The target was a bacterial DNA-binding protein: MSDDDQEQTRKDFGDAVNMTAATLEKWLGTDESKEVGDKQSGESTGHASGRRIVSLLRKKRDDLTDDDLKHMRKVVGYVHRHLAQRPGGDVEDSRWRYSLMNWGHDPLEK

Starting nanobody, numbered sequentially rather than by an antibody scheme: EVQLVESGGGLVQPGGSLTLSCAASGFTFSSFTMAWYRQAPGKKRELVAGVIRQGITFYMDSVKGRFTISRDNAKNSVYLQMNSLRAEDTAVYYCAAIKLYSRIFMYWGQGTLVTVSS

Co-folded model of the target and the binder:
């Protein structure tokens, strides 16, 4: 991956993830965060992604690996796909919002 | 005035291909996520595919590997290449321009009909 592609990936990730590492980590400790998603063998994919995003937010940009950048692109895709499928009605306590928050995006954040 | 104008719909046999196009005007095209949605008779409108920037795309699972979305910012256009079409792909297809982050904000086209029939 070129330096320009890596820089764009980091920018896209920063735009998609609107929760701080501290805020996301606190959210991941809640029952609501743990109960959303398909839990077949323990922790959901979304909850595991959230913990990885906390780690990415705390890394220096020079320490990011190719696997980290791949996950950042996955996060960007996930966030956009789910935002494009906003359900009707009040979303404040929806599984849609909670799933997005596990991926570092609160759609109600100002 | 914002306009999104779809074209390329029609009647096609199962296994066939179509390319949908959407020409956009009246907004800063490069700053929007562009997407295709579809609505079959009696069904809710559903996401098909989206493109954030060339090379960064997302798809619903049922079309992944068969459909390819792309955009050309110089022409203010977005395209949907549909291959290996199936009867369940029959729907009106809508182009959408979306500002997704802090406020979900969408412009819609009028739609173009795709019919997949033997």
């Amino acid at each position: 991956m070129s330096d320009d592609d890596q820089e764009q990936t980091r920018k896209d990730f920063g735009d998609a993830v609107n929760m701080t590492a501290a805020t996301l980590e606190k959210w991941l400790g809640t029952d609501e965060s743990k109960e959303v998603g398909d839990k077949q063998s323990g922790e959901s994919t979304g909850h595991a992604s959230g913990r990885r995003i906390v780690s990415l937010l705390r890394k220096k940009r020079d320490d990011l690996t190719d696997d980290d950048l791949k996950h950042m692109r996955k996060v960007v895709g996930y966030v956009h796909r789910h935002l494009a499928q906003r359900p009707g009605g009040d979303v404040e306590d929806s599984r849609w919002r909670y799933s997005l928050m596990n991926w570092g995006h609160d759609p109600l954040e100002k | 005035e914002v306009q999104l104008v779809e074209s390329g719909g029609g009647l096609v046999q199962p296994g066939g291909s179509l390319t949908l196009s959407c020409a956009a005007s009246g907004f800063t095209f490069s700053s929007f996520t562009m997407a295709w949605y579809r609505q079959a008779p009696g069904k809710k409108r559903e996401l098909v595919a989206g493109v954030i920037r060339q090379g960064i795309t997302f798809y619903m699972d049922s079309v992944k590997g068969r459909f390819t979305i792309s955009r050309d910012n110089a022409k203010n256009s977005v395209y949907l290449q549909m291959n290996s079409l199936r009867a369940e792909d029959t729907a009106v297809y809508y182009c959408a321009a979306i500002k997704l982050y802090s406020r979900i904000f969408m412009y819609w086209g009028q739609g173009t009909l795709v019919t997949v029939s033997s």

All structures and effects on binding described here were computed predictions, and none was measured in a laboratory.

## Mutant 1: R53S

R53, in the binder's CDR2, lay against target Q8 and formed a salt bridge with target D12. Replacing it with serine made no appreciable difference in silico, so the starting sequence remained the working design. S53 had no lasting contact with the target, which suggested that the salt bridge had been worth little, as is common for charge pairs exposed to water.

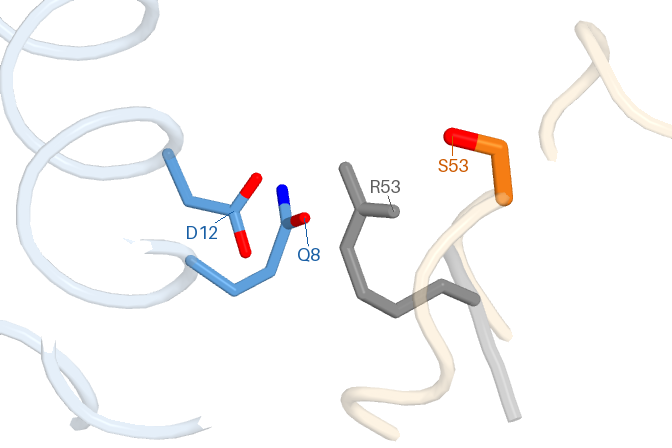
R53S beside target Q8 and D12, with the old side chain in gray, the new one in orange and target residues in blue. Each close-up shows one of several predicted models, with close polar atoms joined by dashes; the text follows the consensus of the predictions, so the two can differ.

## Mutant 2: Y101K

Lysine replaced Y101 in CDR3, whose ring touched target D15, A16, H80, L83 and H105, with a hydrogen bond to H80. The mutant was predicted to be about level with the working design and was not kept. K101 traded the tyrosine's contacts for a salt bridge to target D15, while binder I52 gained contact with target V76. The new charge pair may have offset the lost packing.

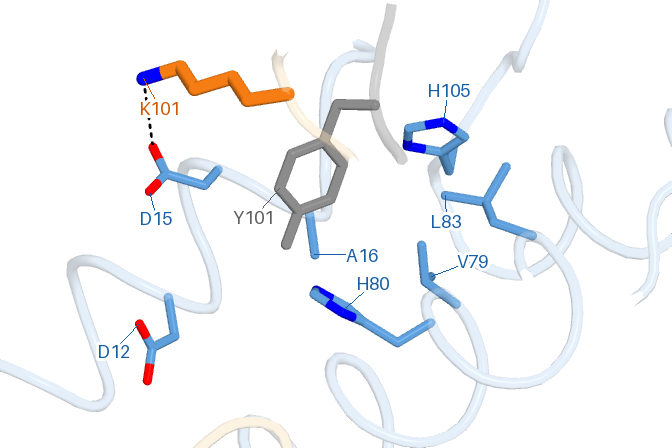
Y101K among target D12, D15, A16, V79, H80, L83 and H105.

## Mutant 3: I52R

I52 in CDR2 rested against target H80. With arginine in its place, the mutant underperformed the working design by a wide margin in silico. It could not be placed reliably on the target, so no new contacts could be read. A long, charged side chain was probably a poor substitute for a compact hydrophobic one against this helix.

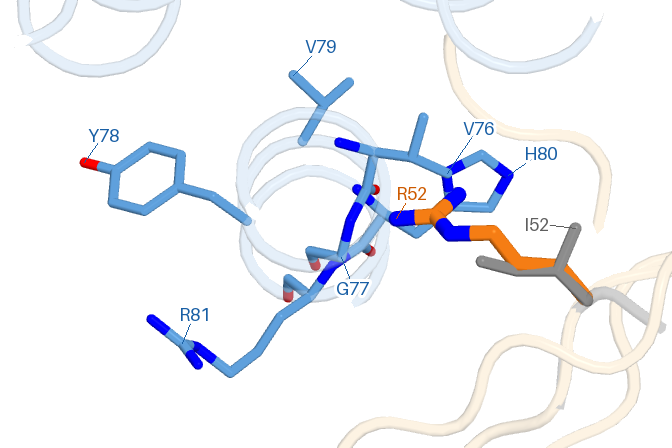
I52R laid onto the working design's pose, near target V76, G77, H80 and R81.

## Mutant 4: M106F

M106 in CDR3, which had no consistent contact with the target, became phenylalanine. This mutant outperformed the working design in silico, and M106F was carried forward. F106 only grazed target A84, and binder I52 picked up target V76. So light a touch hardly explained the gain, which may have come indirectly from the way CDR3 sat.

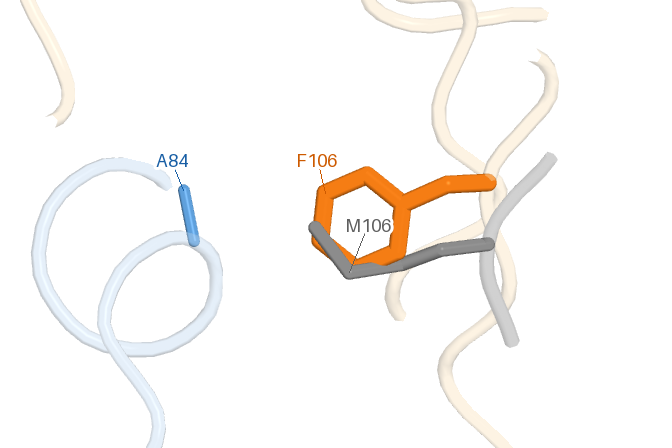
M106F shown with target A84.

## Mutant 5: Y101Q

Glutamine took the place of binder Y101, which hydrogen-bonded to target H80 and also met D15, A16, L83 and H105. In silico, the result underperformed the working design. Q101 held no stable contact, and binder M60 lost target Q85, although binder R53 gained a salt bridge to target D15. The likely cost was giving up the ring's packing with no replacement interaction from position 101 itself.

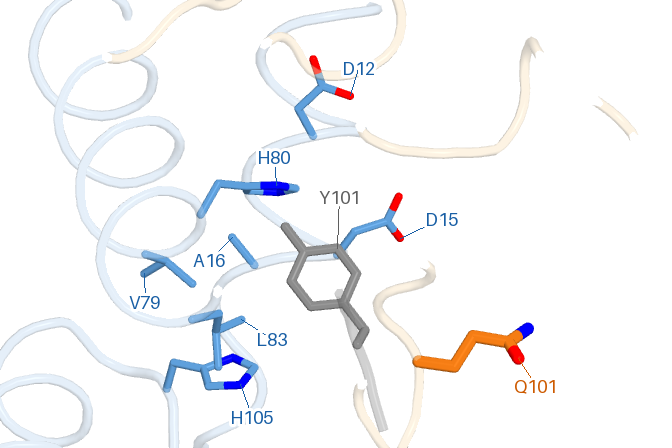
Y101Q surrounded by target D15, A16, H80, L83 and H105.

## Mutant 6: R53K

This mutation kept the positive charge of binder R53, which touched target Q8 and paired with target D12. The lysine version underperformed in silico. K53 did not engage the target, binder Q54 took up contact with target Q8 and D12, and binder M60 parted from target Q85. Since serine had shed the same salt bridge without penalty, the surrounding rearrangement was a more plausible cause, though the contacts did not settle it.

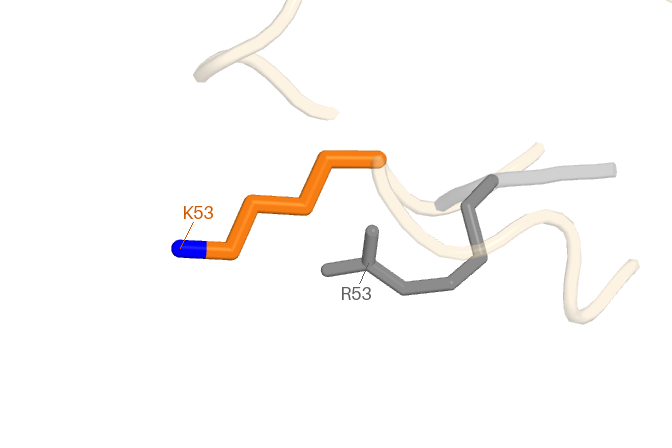
R53K, with the earlier binder laid onto the new pose and no target residue near enough to draw.

## Mutant 7: I52N

Binder I52, by now lying against both V76 and H80 of the target, was changed to asparagine. The mutant heavily underperformed the working design in silico, and its modelled placement was too uncertain to interpret. Asparagine is close to isoleucine in size but polar, so the result pointed to hydrophobic character as the thing this position needed.

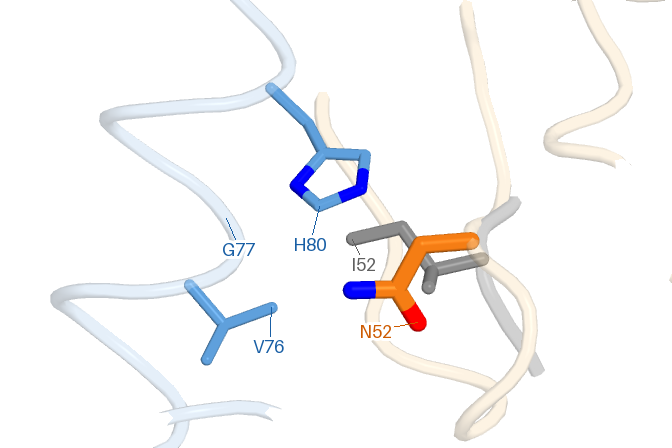
I52N superimposed on the working design's pose, with target V76, G77 and H80.

## Mutant 8: Y101R

Arginine was substituted for binder Y101, which spanned the target from D15 and A16 to H80, L83 and H105. The working design outperformed this mutant in silico. R101 found no steady partner, and binder I56 lost its contact with target V76. Unlike lysine, arginine formed no salt bridge to target D15, so positive charge alone apparently could not make up for the ring.

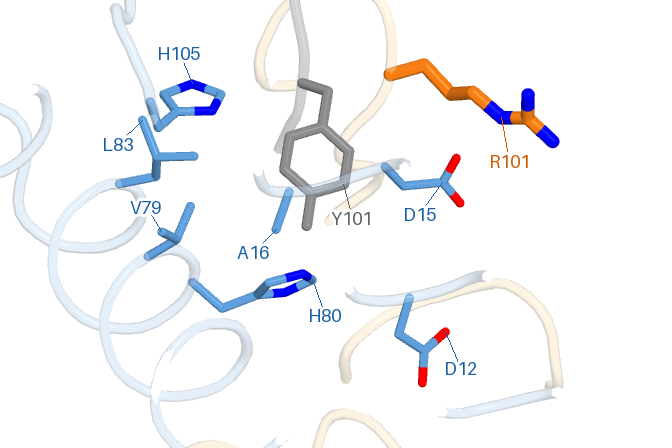
Y101R with target D15, A16, H80, L83 and H105 around it.

## Mutant 9: R53H

Histidine replaced binder R53, the neighbor of target Q8 and salt-bridge partner of target D12. The computed outcome was essentially unchanged, and arginine stayed. H53 hydrogen-bonded to target D12, binder Q54 reached target Q8, and binder M60 lost target Q85. The hydrogen bond may have stood in for the salt bridge, but the serine result suggested that neither was required.

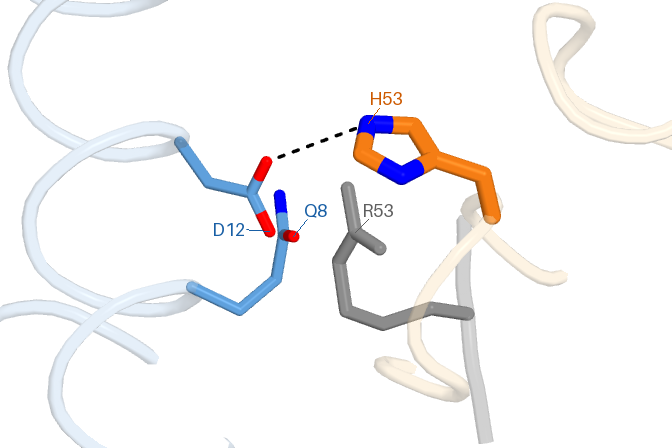
R53H next to target Q8 and D12.

## Mutant 10: Q54G

Q54 in CDR2 had no persistent target contact, and glycine removed its side chain altogether. The mutant outperformed in silico and became the working design, now carrying Q54G/M106F. G54 brushed target Q8 and D12, binder I52 exchanged target V76 for D12, and binder R53 lost both its contact with Q8 and its salt bridge to D12. Glycine's small size and backbone freedom may have let the loop settle more comfortably against the target's N-terminal helix.

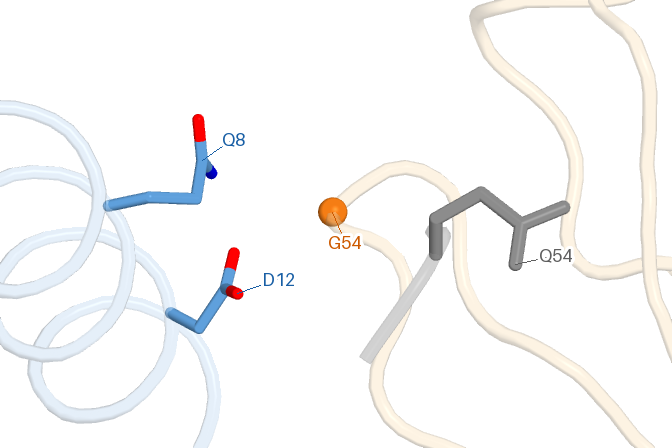
Q54G near target Q8 and D12, with the earlier binder laid onto the new pose.

## Mutant 11: I52D

Binder I52, which now touched target D12 and H80, was mutated to aspartate. In silico, this mutant underperformed severely. D52 still lay against target H80 and even hydrogen-bonded to it, while binder M60 lost target Q85. The bond probably could not repay the loss of a hydrophobic side chain and the cost of partly burying a carboxylate near the target's acidic D12.

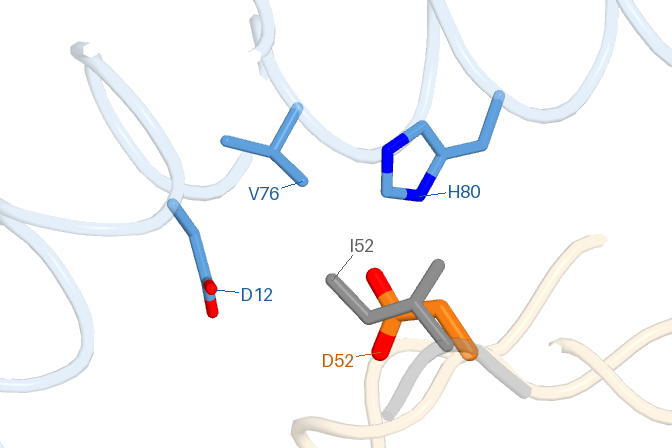
I52D with target D12, V76 and H80.

## Mutant 12: F106N

Asparagine replaced binder F106, whose ring just reached target A84. The mutant roughly matched the working design in silico and was not adopted. N106 made no regular contact with the target. The earlier gain at this position therefore seemed not to depend on an aromatic ring or on touching A84.

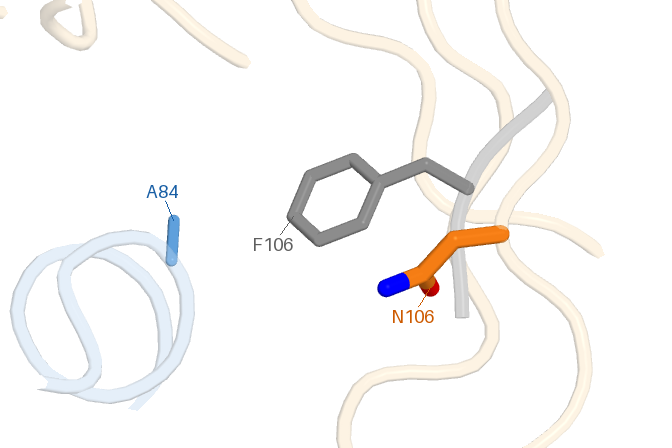
F106N alongside target A84.

## Mutant 13: I98L

I98 in CDR3, in marginal contact with target A84, was changed to its isomer leucine. The mutant outperformed the working design in silico, and I98L joined Q54G/M106F. L98 touched A84 just as lightly, but binder F58 gained target G77, and binder R53 was no longer close to the like charge of target K11. Moving the side chain's branch point may have shifted the binder enough to improve packing and ease that repulsion.

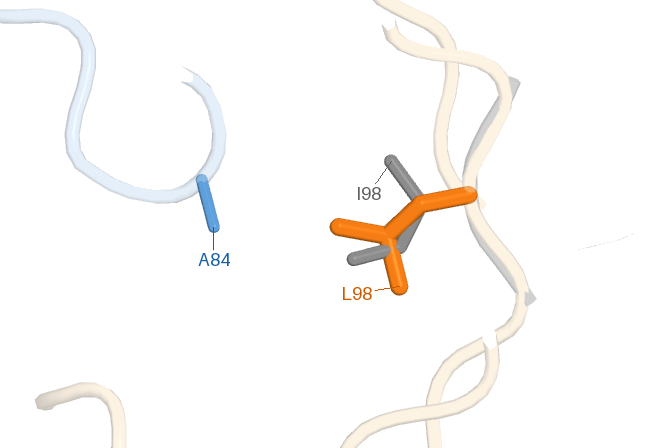
I98L shown beside target A84.

## Mutant 14: F58K

F58 in CDR2 lay across target G77, H80 and R81. Putting lysine there gave a mutant that underperformed greatly in silico. No trustworthy arrangement of the complex emerged. Presumably the mutation removed a flat hydrophobic surface that suited the helix, while also bringing a positive charge toward target R81.

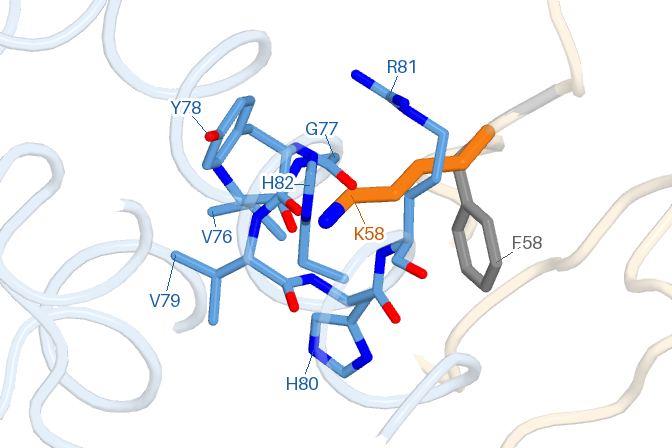
F58K laid onto the working design's pose, along target residues V76 to H82.

## Mutant 15: T57S

T57 in CDR2 had no sustained contact with the target and was trimmed to serine. The mutant neither outperformed nor underperformed in silico, so threonine was retained. S57 also stayed clear of the target, and the missing methyl group seemed to have had little role in the interface.

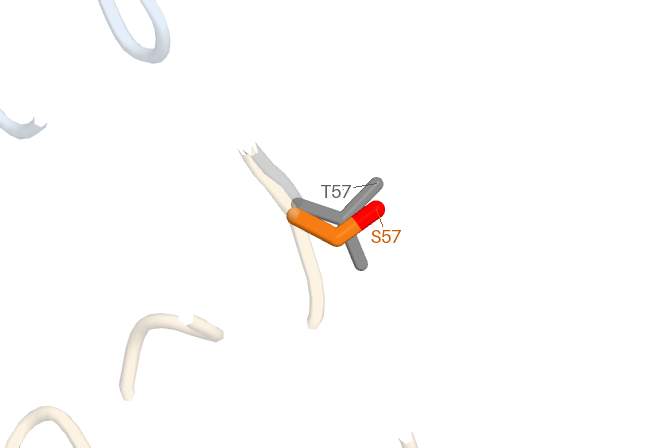
T57S, with no target residue close enough to be shown.

## Mutant 16: I56Y

Tyrosine replaced I56 in CDR2, which sat against target R73 and V76. The working design far outperformed this mutant in silico. Y56 hydrogen-bonded to the backbone of target R73 and touched V76 and G77. Meanwhile binder F58 exchanged target G77 for A84, and binder M60 lost target R81. The larger ring appeared to take space that F58 had used, disturbing its neighbors more than the new hydrogen bond could compensate.

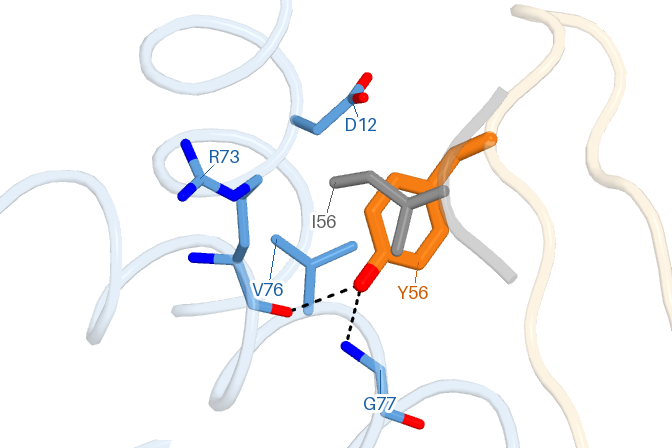
I56Y among target D12, R73, V76 and G77.

## Mutant 17: F58Y

This mutation added a hydroxyl to binder F58, the ring covering target G77, H80 and R81. It underperformed in silico. Y58 kept H80 and R81 but not G77, and binder L47 lost contact with target R81. The site seemed to prefer a wholly nonpolar ring, perhaps because the close approach to the helix at G77 left little room for a polar group.

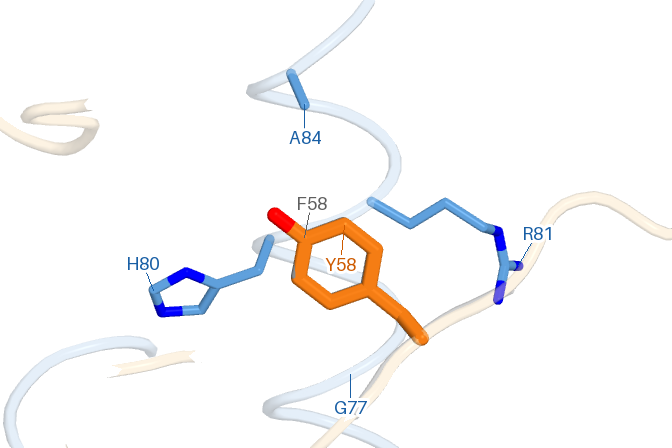
F58Y against target G77, H80, R81 and A84.

## Mutant 18: F106A

Binder F106, still in glancing contact with target A84, was cut back to alanine. The alanine mutant outperformed in silico and took over as the working design. A106 had no steady target contact, and no other contacts changed, so they did not explain the gain. An effect on the shape of CDR3 was possible, but the residues tried here followed no simple trend in size or polarity.

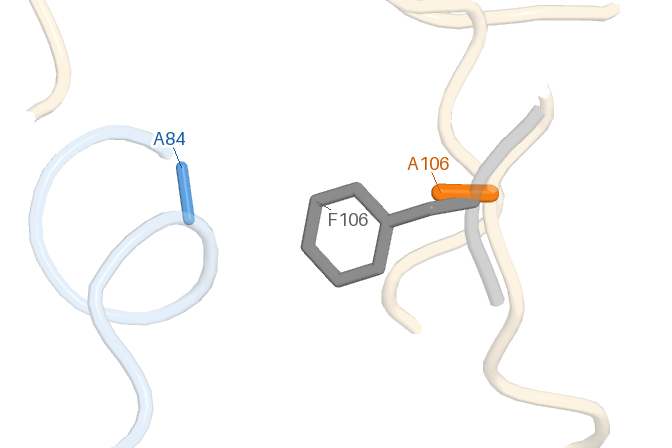
F106A in relation to target A84.

## Mutant 19: G54N

Asparagine was introduced at binder G54, which skimmed target Q8 and D12. By a large margin, the mutant underperformed the working design in silico. N54 leaned on target Q8, binder T33 hydrogen-bonded to target H80, and binder L100 also gained H80. However, binder I52 lost target D12 and binder M60 lost target R81. As with glutamine, a side chain here probably prevented the loop arrangement that glycine allowed.

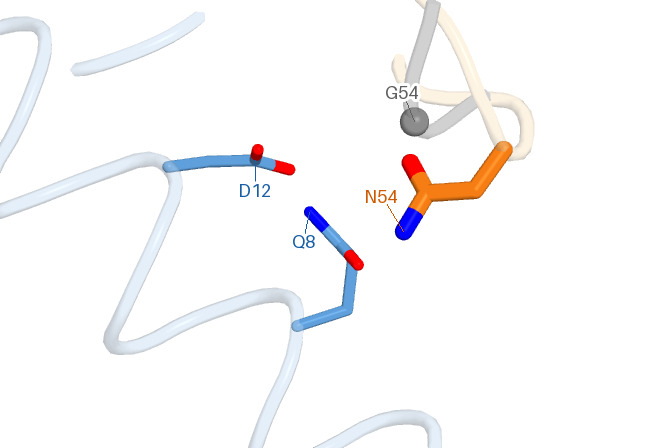
G54N beside target Q8 and D12.

## The final design

The best design overall carried Q54G/I98L/M106A relative to the start, which it far outperformed in silico: EVQLVESGGGLVQPGGSLTLSCAASGFTFSSFTMAWYRQAPGKKRELVAGVIRGGITFYMDSVKGRFTISRDNAKNSVYLQMNSLRAEDTAVYYCAALKLYSRIFAYWGQGTLVTVSS

Its interface was predicted with confidence and centered on the target helix spanning R73 to A84. From CDR2, I56 met target R73 and V76, I52 met target D12 and H80, and F58 covered target H80 and R81. From CDR3, L100 lay against target L83 and A84, while Y101 touched target D15, H80, L83 and H105 and hydrogen-bonded to H80. The framework added L47 against target R81, A84 and Q85, M60 against target R81 and Q85, and a hydrogen bond from Y37 to the backbone of target A84.

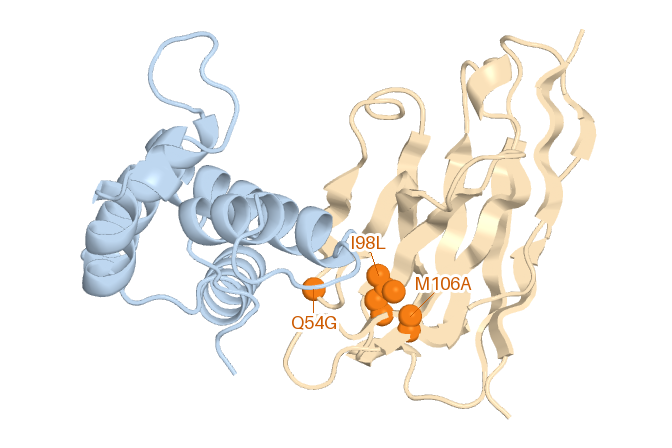
The final complex, with the target in pale blue, the binder in pale orange and side chains that differ from the start as orange spheres.

## What the target wanted from a binder

The predictions favored closely fitting hydrophobic side chains around target H80: isoleucine at binder positions 52 and 56 and phenylalanine at 58. At binder position 101 they favored tyrosine, matched only by a lysine that reached target D15. Binder Y37, L47, M60 and L100 also carried the modelled interface but were never varied, so their preferences remained unknown.

The predicted gains came from binder positions with little direct contact, namely glycine at 54, leucine at 98 and alanine at 106. Position 57 tolerated serine, and position 53 tolerated serine or histidine, though not lysine, with no apparent need for a salt bridge.

The changes to avoid most, by these predictions, were polar or charged residues at binder position 52, asparagine at 54, a bulky ring at 56 and lysine at 58. Tyrosine at 58 and glutamine or arginine at 101 carried smaller but clear penalties. New hydrogen bonds did not rescue mutants that disturbed the hydrophobic fit of CDR2.